# Mutating a nanobody against a Vividuovirus DUF7352 protein

The target was a DUF7352 domain-containing protein from Vividuovirus. The site combined short stretches of β-strand with loops bearing both acidic and aliphatic side chains, and the binder was a 113-residue nanobody. All structures and binding effects described here were computed, and none was measured.

Target sequence: MHRTARMNEPTLTIHRRTVGVTDWQSFTVPGYVKRLLSVALSRDPLLAEIGIDMWYEVYPEHEGASEVAVQVIGTGGRFPTARLGDPIGTVVTPAGMVWHVYAYSKFEAPQ

Starting nanobody: QVQLQESGGGLVQPGGSLRLSCAASGTDLKNNFMGWYRQAPGKERELVASIANPRYKYYAESVEGRFTISRDNVKNTLYLQMNSLKPEDTAMYYCRDVSTDSWGQGTQVTVSS

Predicted starting complex, target first:
């Protein structure tokens, strides 16, 4: 049996990126990001309560790249709505800080 | 490939100051979550300071008020200004780009009379 049928099917996977608390940031990943899934406070002890893990669905072998834009907003804070994404989740740190994460992705086909 | 190169460590007397630099290549620091870490002999590596952007900085309690993290986006360089140094600040200091999970080789800081 050869692997041809399974190798030709698009393969979706879940990747993780760690982001910090910031009012706006962006990063680029290879492939087509299908959906932003969730966030949680990082469990890496070297990140001290300020790292936030973000998971996303991606077709990593898809030609092109995706830009992911992230905003992390504290409860009661004011924030601009330009380039605001969807609410992805809320994390609560052991010290009691509450961070709300908004994000979106935008795919850029190769030139 | 991301490369991080620390410099600026050395021997200093208690109460002195040092400024550590971390020059980055292969990545643009302005969008990256960056940190300074340290490891003293016989101790675990610990986070000293981090920066996600100029408005969002974190400092370990033991260095709050004495150390300042900053970033020069034109020079693509991360800094740690260390003032009022104490013997317990003696350690190897490492630069980390959390966004790419990259580490520098470290620079030694020794605070001794």
């Amino acid at each position: 049996m050869h692997r041809t049928a399974r190798m030709n099917e698009p393969t979706l996977t879940i990747h993780r990126r760690t982001v910090g608390v910031t009012d706006w940031q962006s990063f680029t990943v290879p492939g087509y990001v299908k959906r932003l899934l969730s966030v949680a406070l990082s469990r890496d002890p070297l990140l001290a309560e300020i790292g936030i893990d973000m998971w996303y669905e991606v077709y990593p072998e898809h030609e092109g790249a995706s830009e992911v834009a992230v905003q992390v907003i504290g409860t009661g804070g004011r924030f601009p709505t330009a380039r605001l994404g969807d609410p992805i989740g809320t994390v609560v740190t052991p010290a009691g800080m509450v961070w709300h994460v908004y994000a979106y992705s935008k795919f850029e086909a190769p030139q | 490939q991301v490369q991080l190169q620390e410099s600026g460590g050395g021997l200093v007397q208690p109460g002195g100051s040092l400024r550590l630099s971390c020059a980055a290549s292969g990545t643009d620091l302005k969008n990256n979550f960056m940190g300074w870490y340290r490891q003293a002999p016989g101790k675990e590596r610990e986070l000293v300071a981090s920066i996600a952007n100029p408005r969002y900085k974190y400092y370990a309690e033991s260095v709050e008020g004495r150390f300042t993290i900053s970033r020069d986006n034109v020079k693509n360089t991360l800094y740690l200004q260390m003032n009022s140094l104490k013997p317990e600040d003696t350690a190897m200091y490492y630069c980390r780009d959390v966004s790419t999970d990259s580490w520098g080789q470290g620079t030694q800081v020794t605070v001794s009379s």

Numbering is sequential along each chain, not by an antibody scheme. In the starting model, F33 of CDR1 lay against target V19, G20, L47 and I50. From CDR2, A52, N53 and Y56 met the target's V21–D23 loop, while Y58 rested on target I50. In CDR3, R96 formed a salt bridge with target D44, and V98 touched target T18 and L47. Framework residues Y37 and W103 contacted target L46.

Each mutant was compared with the reference, meaning the best design up to that point, beginning with this one.

## N53T

For N53T in CDR2, the prediction was essentially no change in binding. The asparagine had hydrogen-bonded to target T22 and D23, whereas threonine only grazed T22 and W24. New hydrogen bonds from binder N32 to target R17 and from binder Y56 to target D23 may have compensated. N53 stayed.

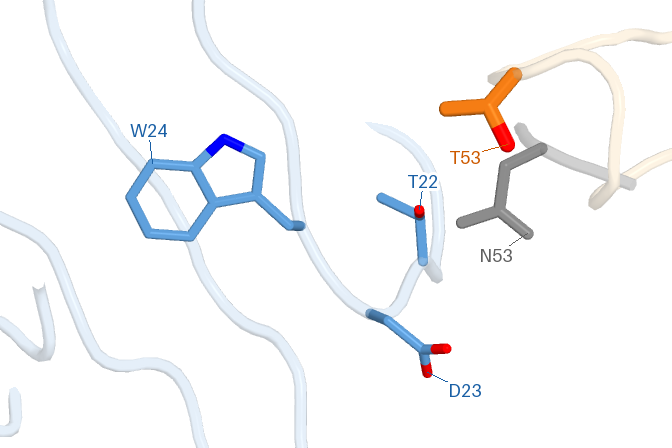
N53T beside target T22, D23 and W24, with the old side chain gray, the new one orange and target residues blue. Throughout, dashed lines are the polar contacts of just the one model drawn; the discussion ignores those that don't recur across predictions.

## Y56R

Swapping in Y56R was expected to leave the nanobody a weaker binder. This CDR2 tyrosine had lain across target V21, T22 and D23. The mutant could not be placed reliably, so the idea that the loop preferred an aromatic face to a flexible cation remained an inference. Tyrosine was retained.

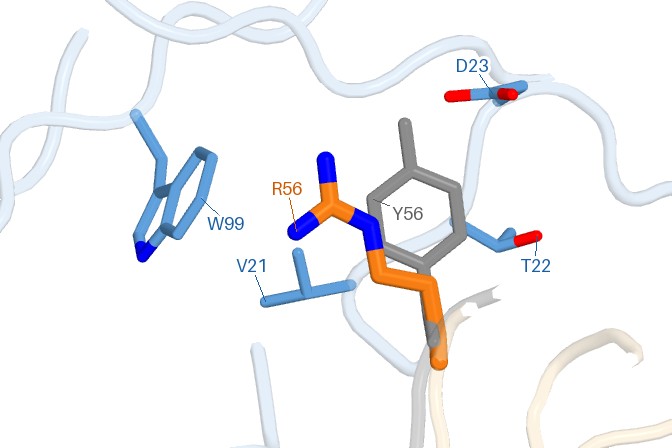
Y56R with the target's V21, T22, D23 and W99.

## V98Y

Relative to the reference, V98Y in CDR3 seemed to disfavor the modelled complex. Valine had fitted against target T18 and L47. Tyrosine may have been too large for that space, although there was no trustworthy pose in which to check. The mutation was dropped.

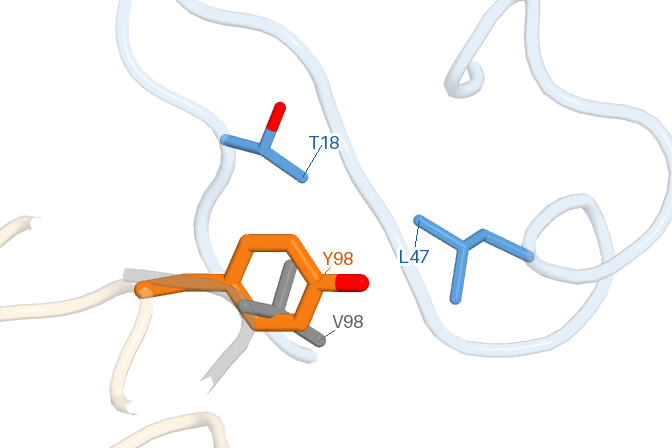
V98Y with target T18 and L47.

## N31S

The N31S mutant came out about equivalent to the reference in the calculations. Asparagine and serine alike just brushed target S26, as one might expect of small polar residues at the CDR1 edge of the interface. The reference was unchanged.

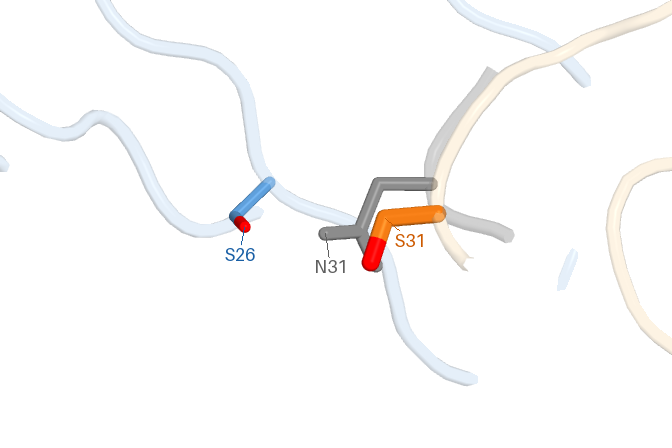
N31S next to target S26.

## S50V

S50V in CDR2, compared with the reference, was predicted to enhance affinity. Serine had scarcely reached target I50, while valine packed against it, plausibly giving that aliphatic side chain a more suitable partner. Binder S99 also gained a hydrogen bond to the target T18 backbone. In exchange, target L46 lost its backbone hydrogen bond with binder Y37 and its contact with W103, and binder N53 let go of target T22. This mutant became the reference.

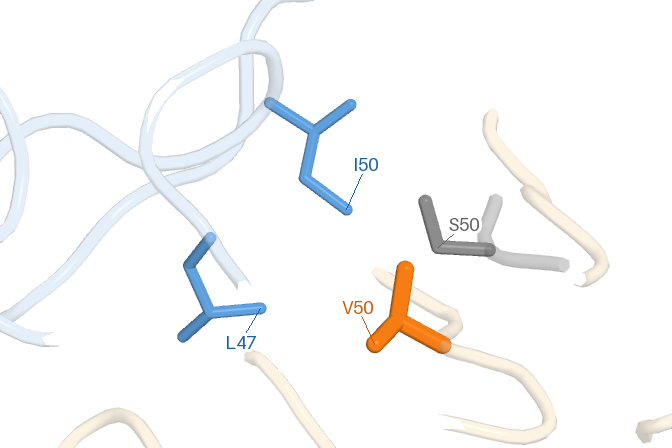
S50V with the target's L47 and I50.

## V98N

With V98N, the models suggested a nanobody that bound more tightly. Asparagine kept the valine's contact with target L47 but no longer packed against T18, and neighboring binder S99 formed a backbone-to-backbone hydrogen bond with that threonine. The benefit may therefore have come from letting CDR3 pair with the target strand. Binder N53 regained its bond to target T22, while packing was lost between binder F33 and target I50 and between the L47 residues of the two chains. V98N was carried forward.

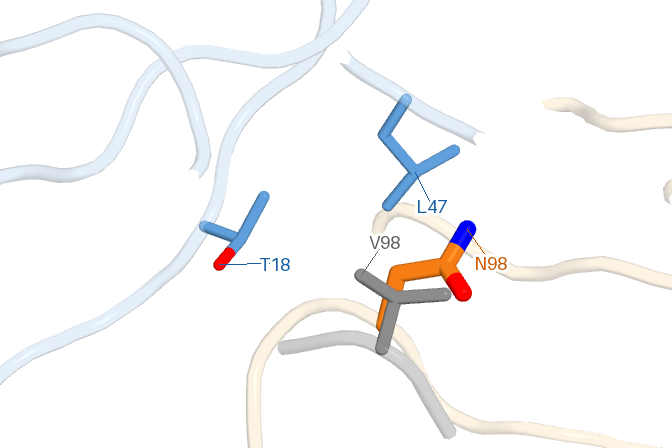
V98N beside target T18 and L47.

## N98I

For N98I, the predicted call was reduced binding. Isoleucine contacted target T18 as well as L47, much as valine had, and the main-chain bond between binder S99 and target T18 disappeared. Binder N31 also lost a hydrogen bond to target S26, and F33 came off target L47. Backbone pairing was apparently worth more here than added hydrophobic contact, and N98 remained.

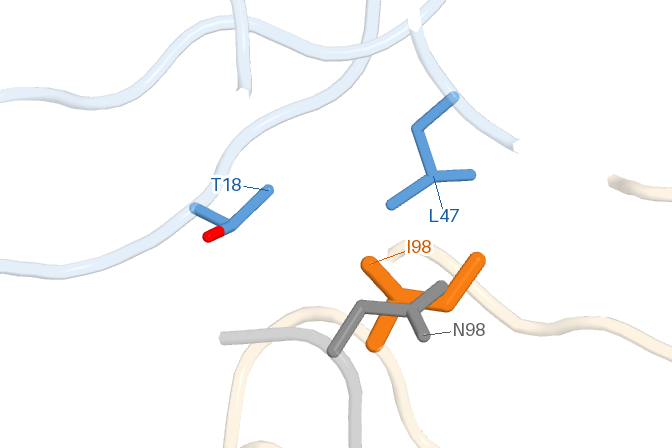
N98I beside target T18 and L47.

## F33L, M34L and V50S

Introducing F33L, M34L and V50S together was expected to give a weaker binder. F33 had covered target T18, V19, G20 and L47, of which leucine kept only G20. Serine at position 50 gave up most of the contact with target I50, and CDR1 residue 34 had no stable target partner in either form. Binder S99 lost its backbone pairing, and gains that included a salt bridge from binder D101 to target R16 did not make up the difference. No single mutation could be blamed, and none was kept.

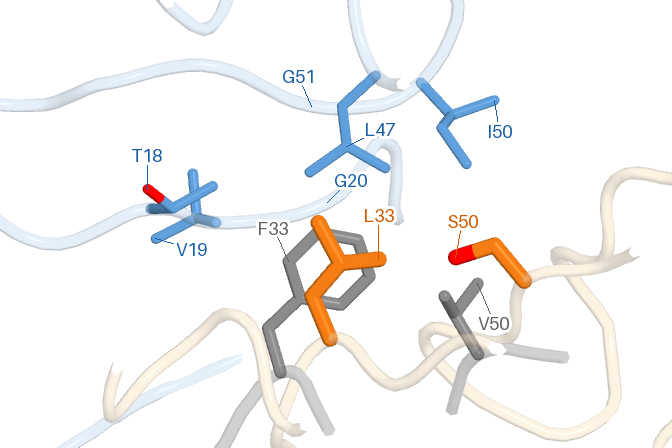
F33L and V50S with target T18, V19, G20, L47, I50 and G51.

## F33I

Against the reference, F33I appeared to disfavor complex formation strongly in the prediction. Isoleucine still reached target T18, V19 and G20, but touched I50 in place of L47. Elsewhere, binder Y37 left target L46, and hydrogen bonds from binder N31 to target S26 and from N53 to the target W24 backbone were lost. The local contacts hardly explained so large a penalty; perhaps a branched side chain could not seat the interface as a flat ring did. F33 stayed.

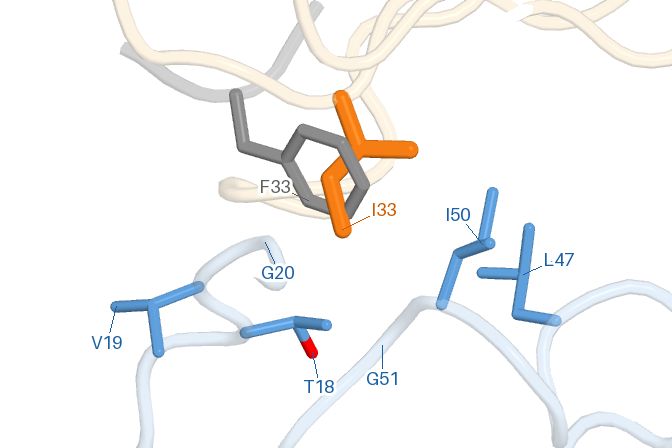
F33I with target T18, V19, G20, L47, I50 and G51.

## L29R

L29R in CDR1 was computed to be better than the reference. Neither leucine nor arginine made a persistent target contact. Binder F33 picked up target G51 and binder N31 lost its bond to target S26, but these changes offered no clear explanation. The mutant became the new reference.

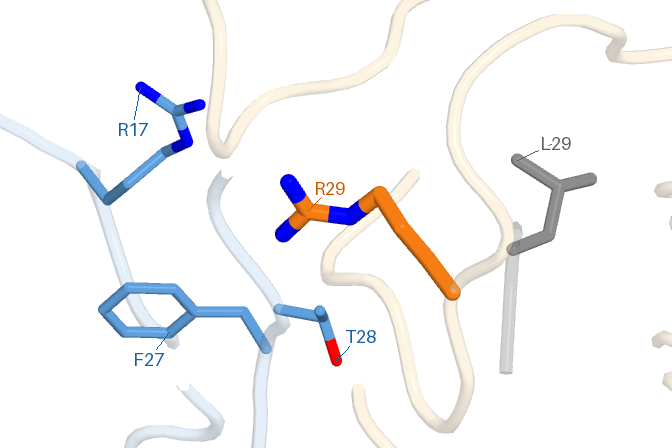
L29R, with the old binder overlaid on the new pose, and target R17, F27 and T28.

## T27V, R29M and F33V

The CDR1 combination of T27V, R29M and F33V was predicted to reduce affinity sharply. Positions 27 and 29 had no lasting target contact before or after. F33 had spanned target T18–G20, L47, I50 and G51, whereas valine merely skimmed that surface. The nanobody shifted, taking A52 off target T22 and breaking the bond from N53 to the target W24 backbone. F33V was the likeliest cause, though it was not tested alone. All three were discarded.

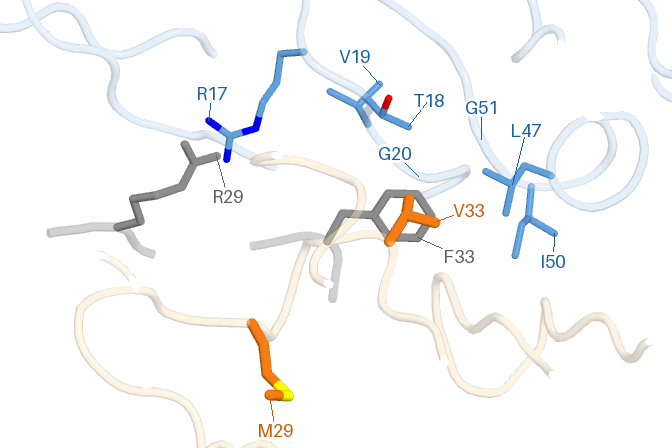
F33V and R29M with target R17–G20, L47, I50 and G51.

## S99W

With S99W in CDR3, the nanobody was expected to bind far less tightly. Serine had been hydrogen-bonded to the target T18 backbone through its own main chain and its hydroxyl. Tryptophan instead lay against target R17, V19, Q25 and F27 in a shifted pose, where binder F33 lost target T18, A52 lost T22 and N53 lost W24. The indole seemed to find its new surface at the expense of the existing fit. S99 was retained.

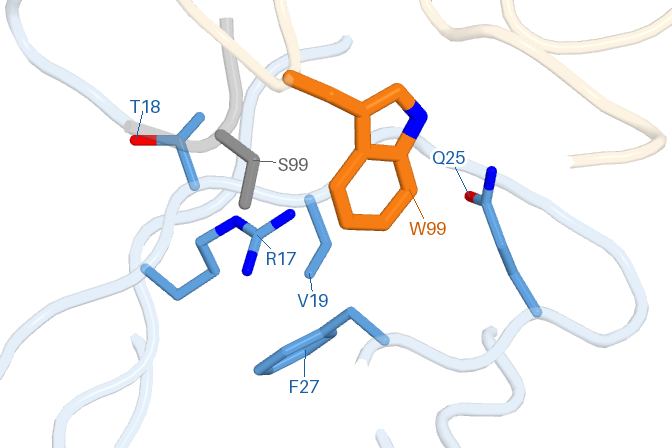
S99W with target R17, T18, V19, Q25 and F27.

## T100R

For T100R in CDR3, the prediction was no appreciable effect on binding. Both side chains packed against target R17. Arginine brought a like charge close to it, which was apparently tolerated, perhaps because long side chains can turn their charges toward solvent. The reference kept T100.

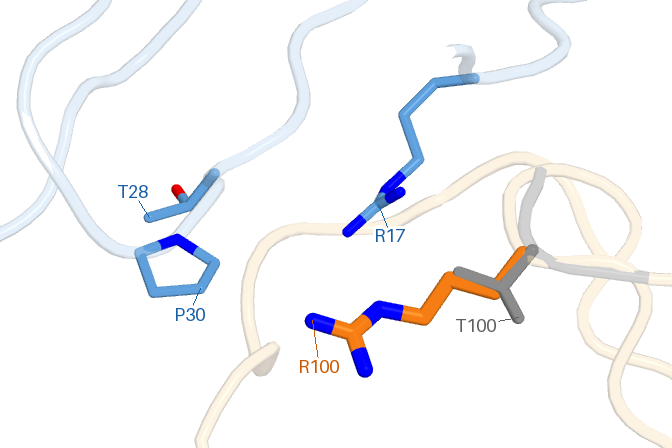
T100R with target R17, T28 and P30.

## R55K, Y56W and Y58K

Swapping R55K, Y56W and Y58K into CDR2 gave a predicted stronger binder. Tryptophan kept the tyrosine's packing with target V21 and T22, exchanged D23 for I50, and hydrogen-bonded to the V21 backbone. Neither lysine held a target contact, so the salt bridge from R55 to target D23 and the packing of Y58 against target I50 were gone. Binder V50 also came off target I50, and F33 off G51. The indole, with its broad face and NH donor, was a plausible source of the gain, but no mutant isolated it. All three were carried forward.

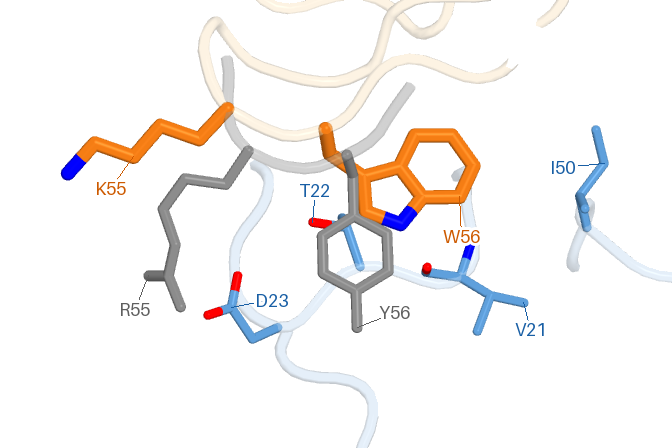
Y56W and R55K with target V21, T22, D23 and I50.

## F33L

Relative to this reference, F33L alone seemed to disfavor the modelled complex heavily. Where phenylalanine had bridged target T18–G20 to L47 and I50, leucine touched only G20. Binder A52 and N53 also lost their hold on the target's T22–W24 loop, suggesting that the ring helped position CDR2 as well. The mutation was rejected.

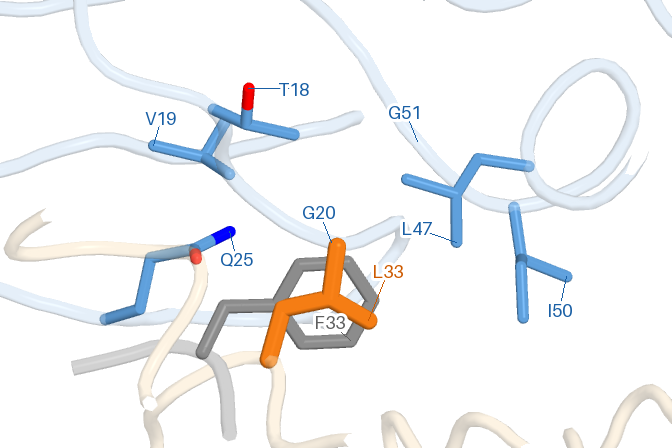
F33L with target T18–G20, Q25, L47, I50 and G51.

## F33S

F33S came out far worse than the reference in the calculations. No dependable pose emerged, so its contacts could not be read. A small hydroxyl side chain presumably could not replace the ring's packing across the target strand, L47 and I50. Phenylalanine was kept.

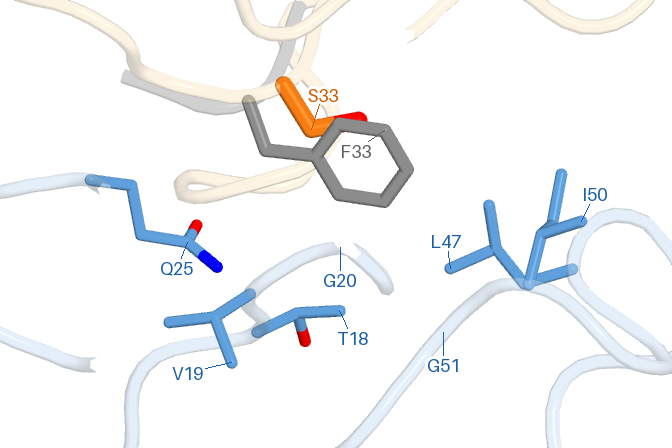
F33S with target T18–G20, Q25, L47, I50 and G51.

## A52D

A52D in CDR2, compared with the reference, was predicted to lower affinity. The alanine methyl had sat against target T22, while aspartate hydrogen-bonded to the target G20 backbone instead. Binder N53 lost its bonds to target T22 and W24, and W56 its bond to V21. Although CDR1 gained contacts with target R17 and F27, the larger, charged residue appeared to unsettle CDR2. Alanine stayed.

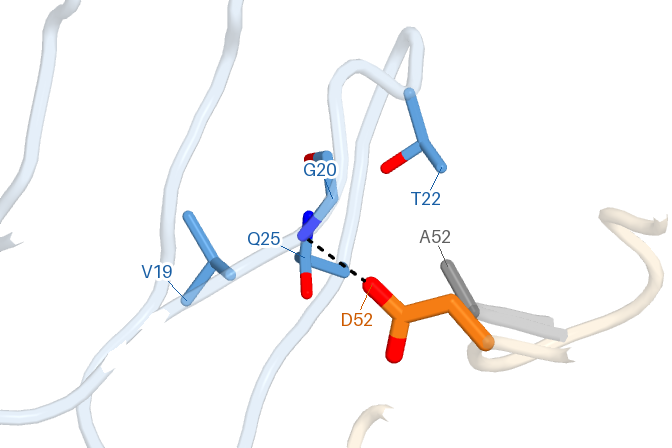
A52D with target V19, G20, T22 and Q25.

## A52Q

With A52Q, the models pointed to much weaker binding. Glutamine likewise traded packing against target T22 for a hydrogen bond to the G20 backbone, and binder N53 again lost target W24. Since glutamine is neutral, bulk or polarity fitted both results at this position better than charge did, though the contacts did not explain the larger penalty. A52 was retained.

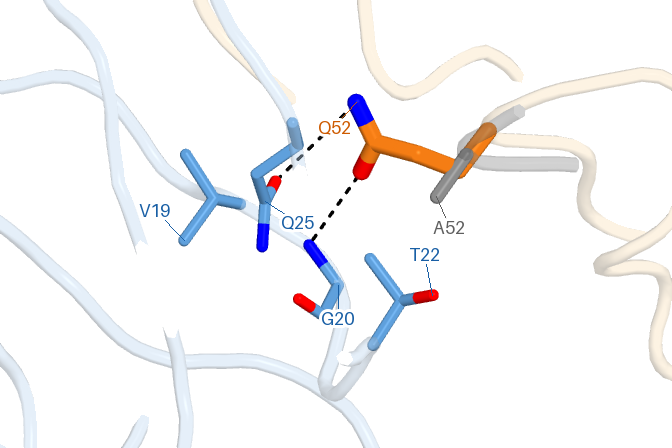
A52Q with target V19, G20, T22 and Q25.

## The design with L29R, S50V, R55K, Y56W, Y58K and V98N

The best design carried these six mutations. It was predicted to be far better than the starting nanobody, and its interface was modelled with confidence.

Final nanobody: QVQLQESGGGLVQPGGSLRLSCAASGTDRKNNFMGWYRQAPGKERELVAVIANPKWKKYAESVEGRFTISRDNVKNTLYLQMNSLKPEDTAMYYCRDNSTDSWGQGTQVTVSS

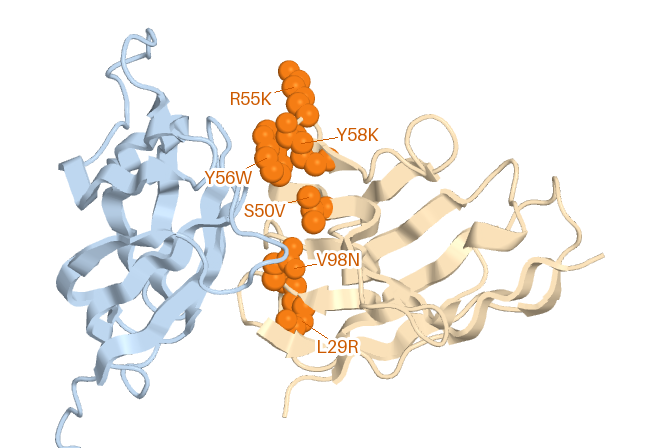
The whole final complex, with the target pale blue, the binder pale orange and side chains that differ from the start as orange spheres.

Above all, the predictions favored phenylalanine at binder position 33, spanning the target's T18–G20 strand and its L47 and I50. Every mutant with leucine, isoleucine, valine or serine there fared worse. In CDR3 they favored the small polar residues N98 and S99, which hydrogen-bonded to target T18. Around this core, binder R96 paired with target D44 and Y37 lay against target L46, although neither was tested by mutation.

In CDR2, the predictions favored a small alanine at 52 against target T22 and an aromatic residue at 56, with tryptophan succeeding in the company of K55 and K58. Valine was preferred to serine at 50, though its contact with target I50 did not persist. N53 hydrogen-bonded to the target's T22–W24 loop, but threonine had served about as well in the starting design. Positions 31 and 100 tolerated the changes tried, and R29 helped without an evident structural reason.

The changes to avoid, by these predictions, were removing the ring at 33, placing arginine at 56, putting larger polar residues at 52, and adding hydrophobic bulk at 98 or 99. Several of these made new contacts of their own, but the models preferred designs that kept the F33 packing and the hydrogen bonds to the target's T18 and W24 backbone.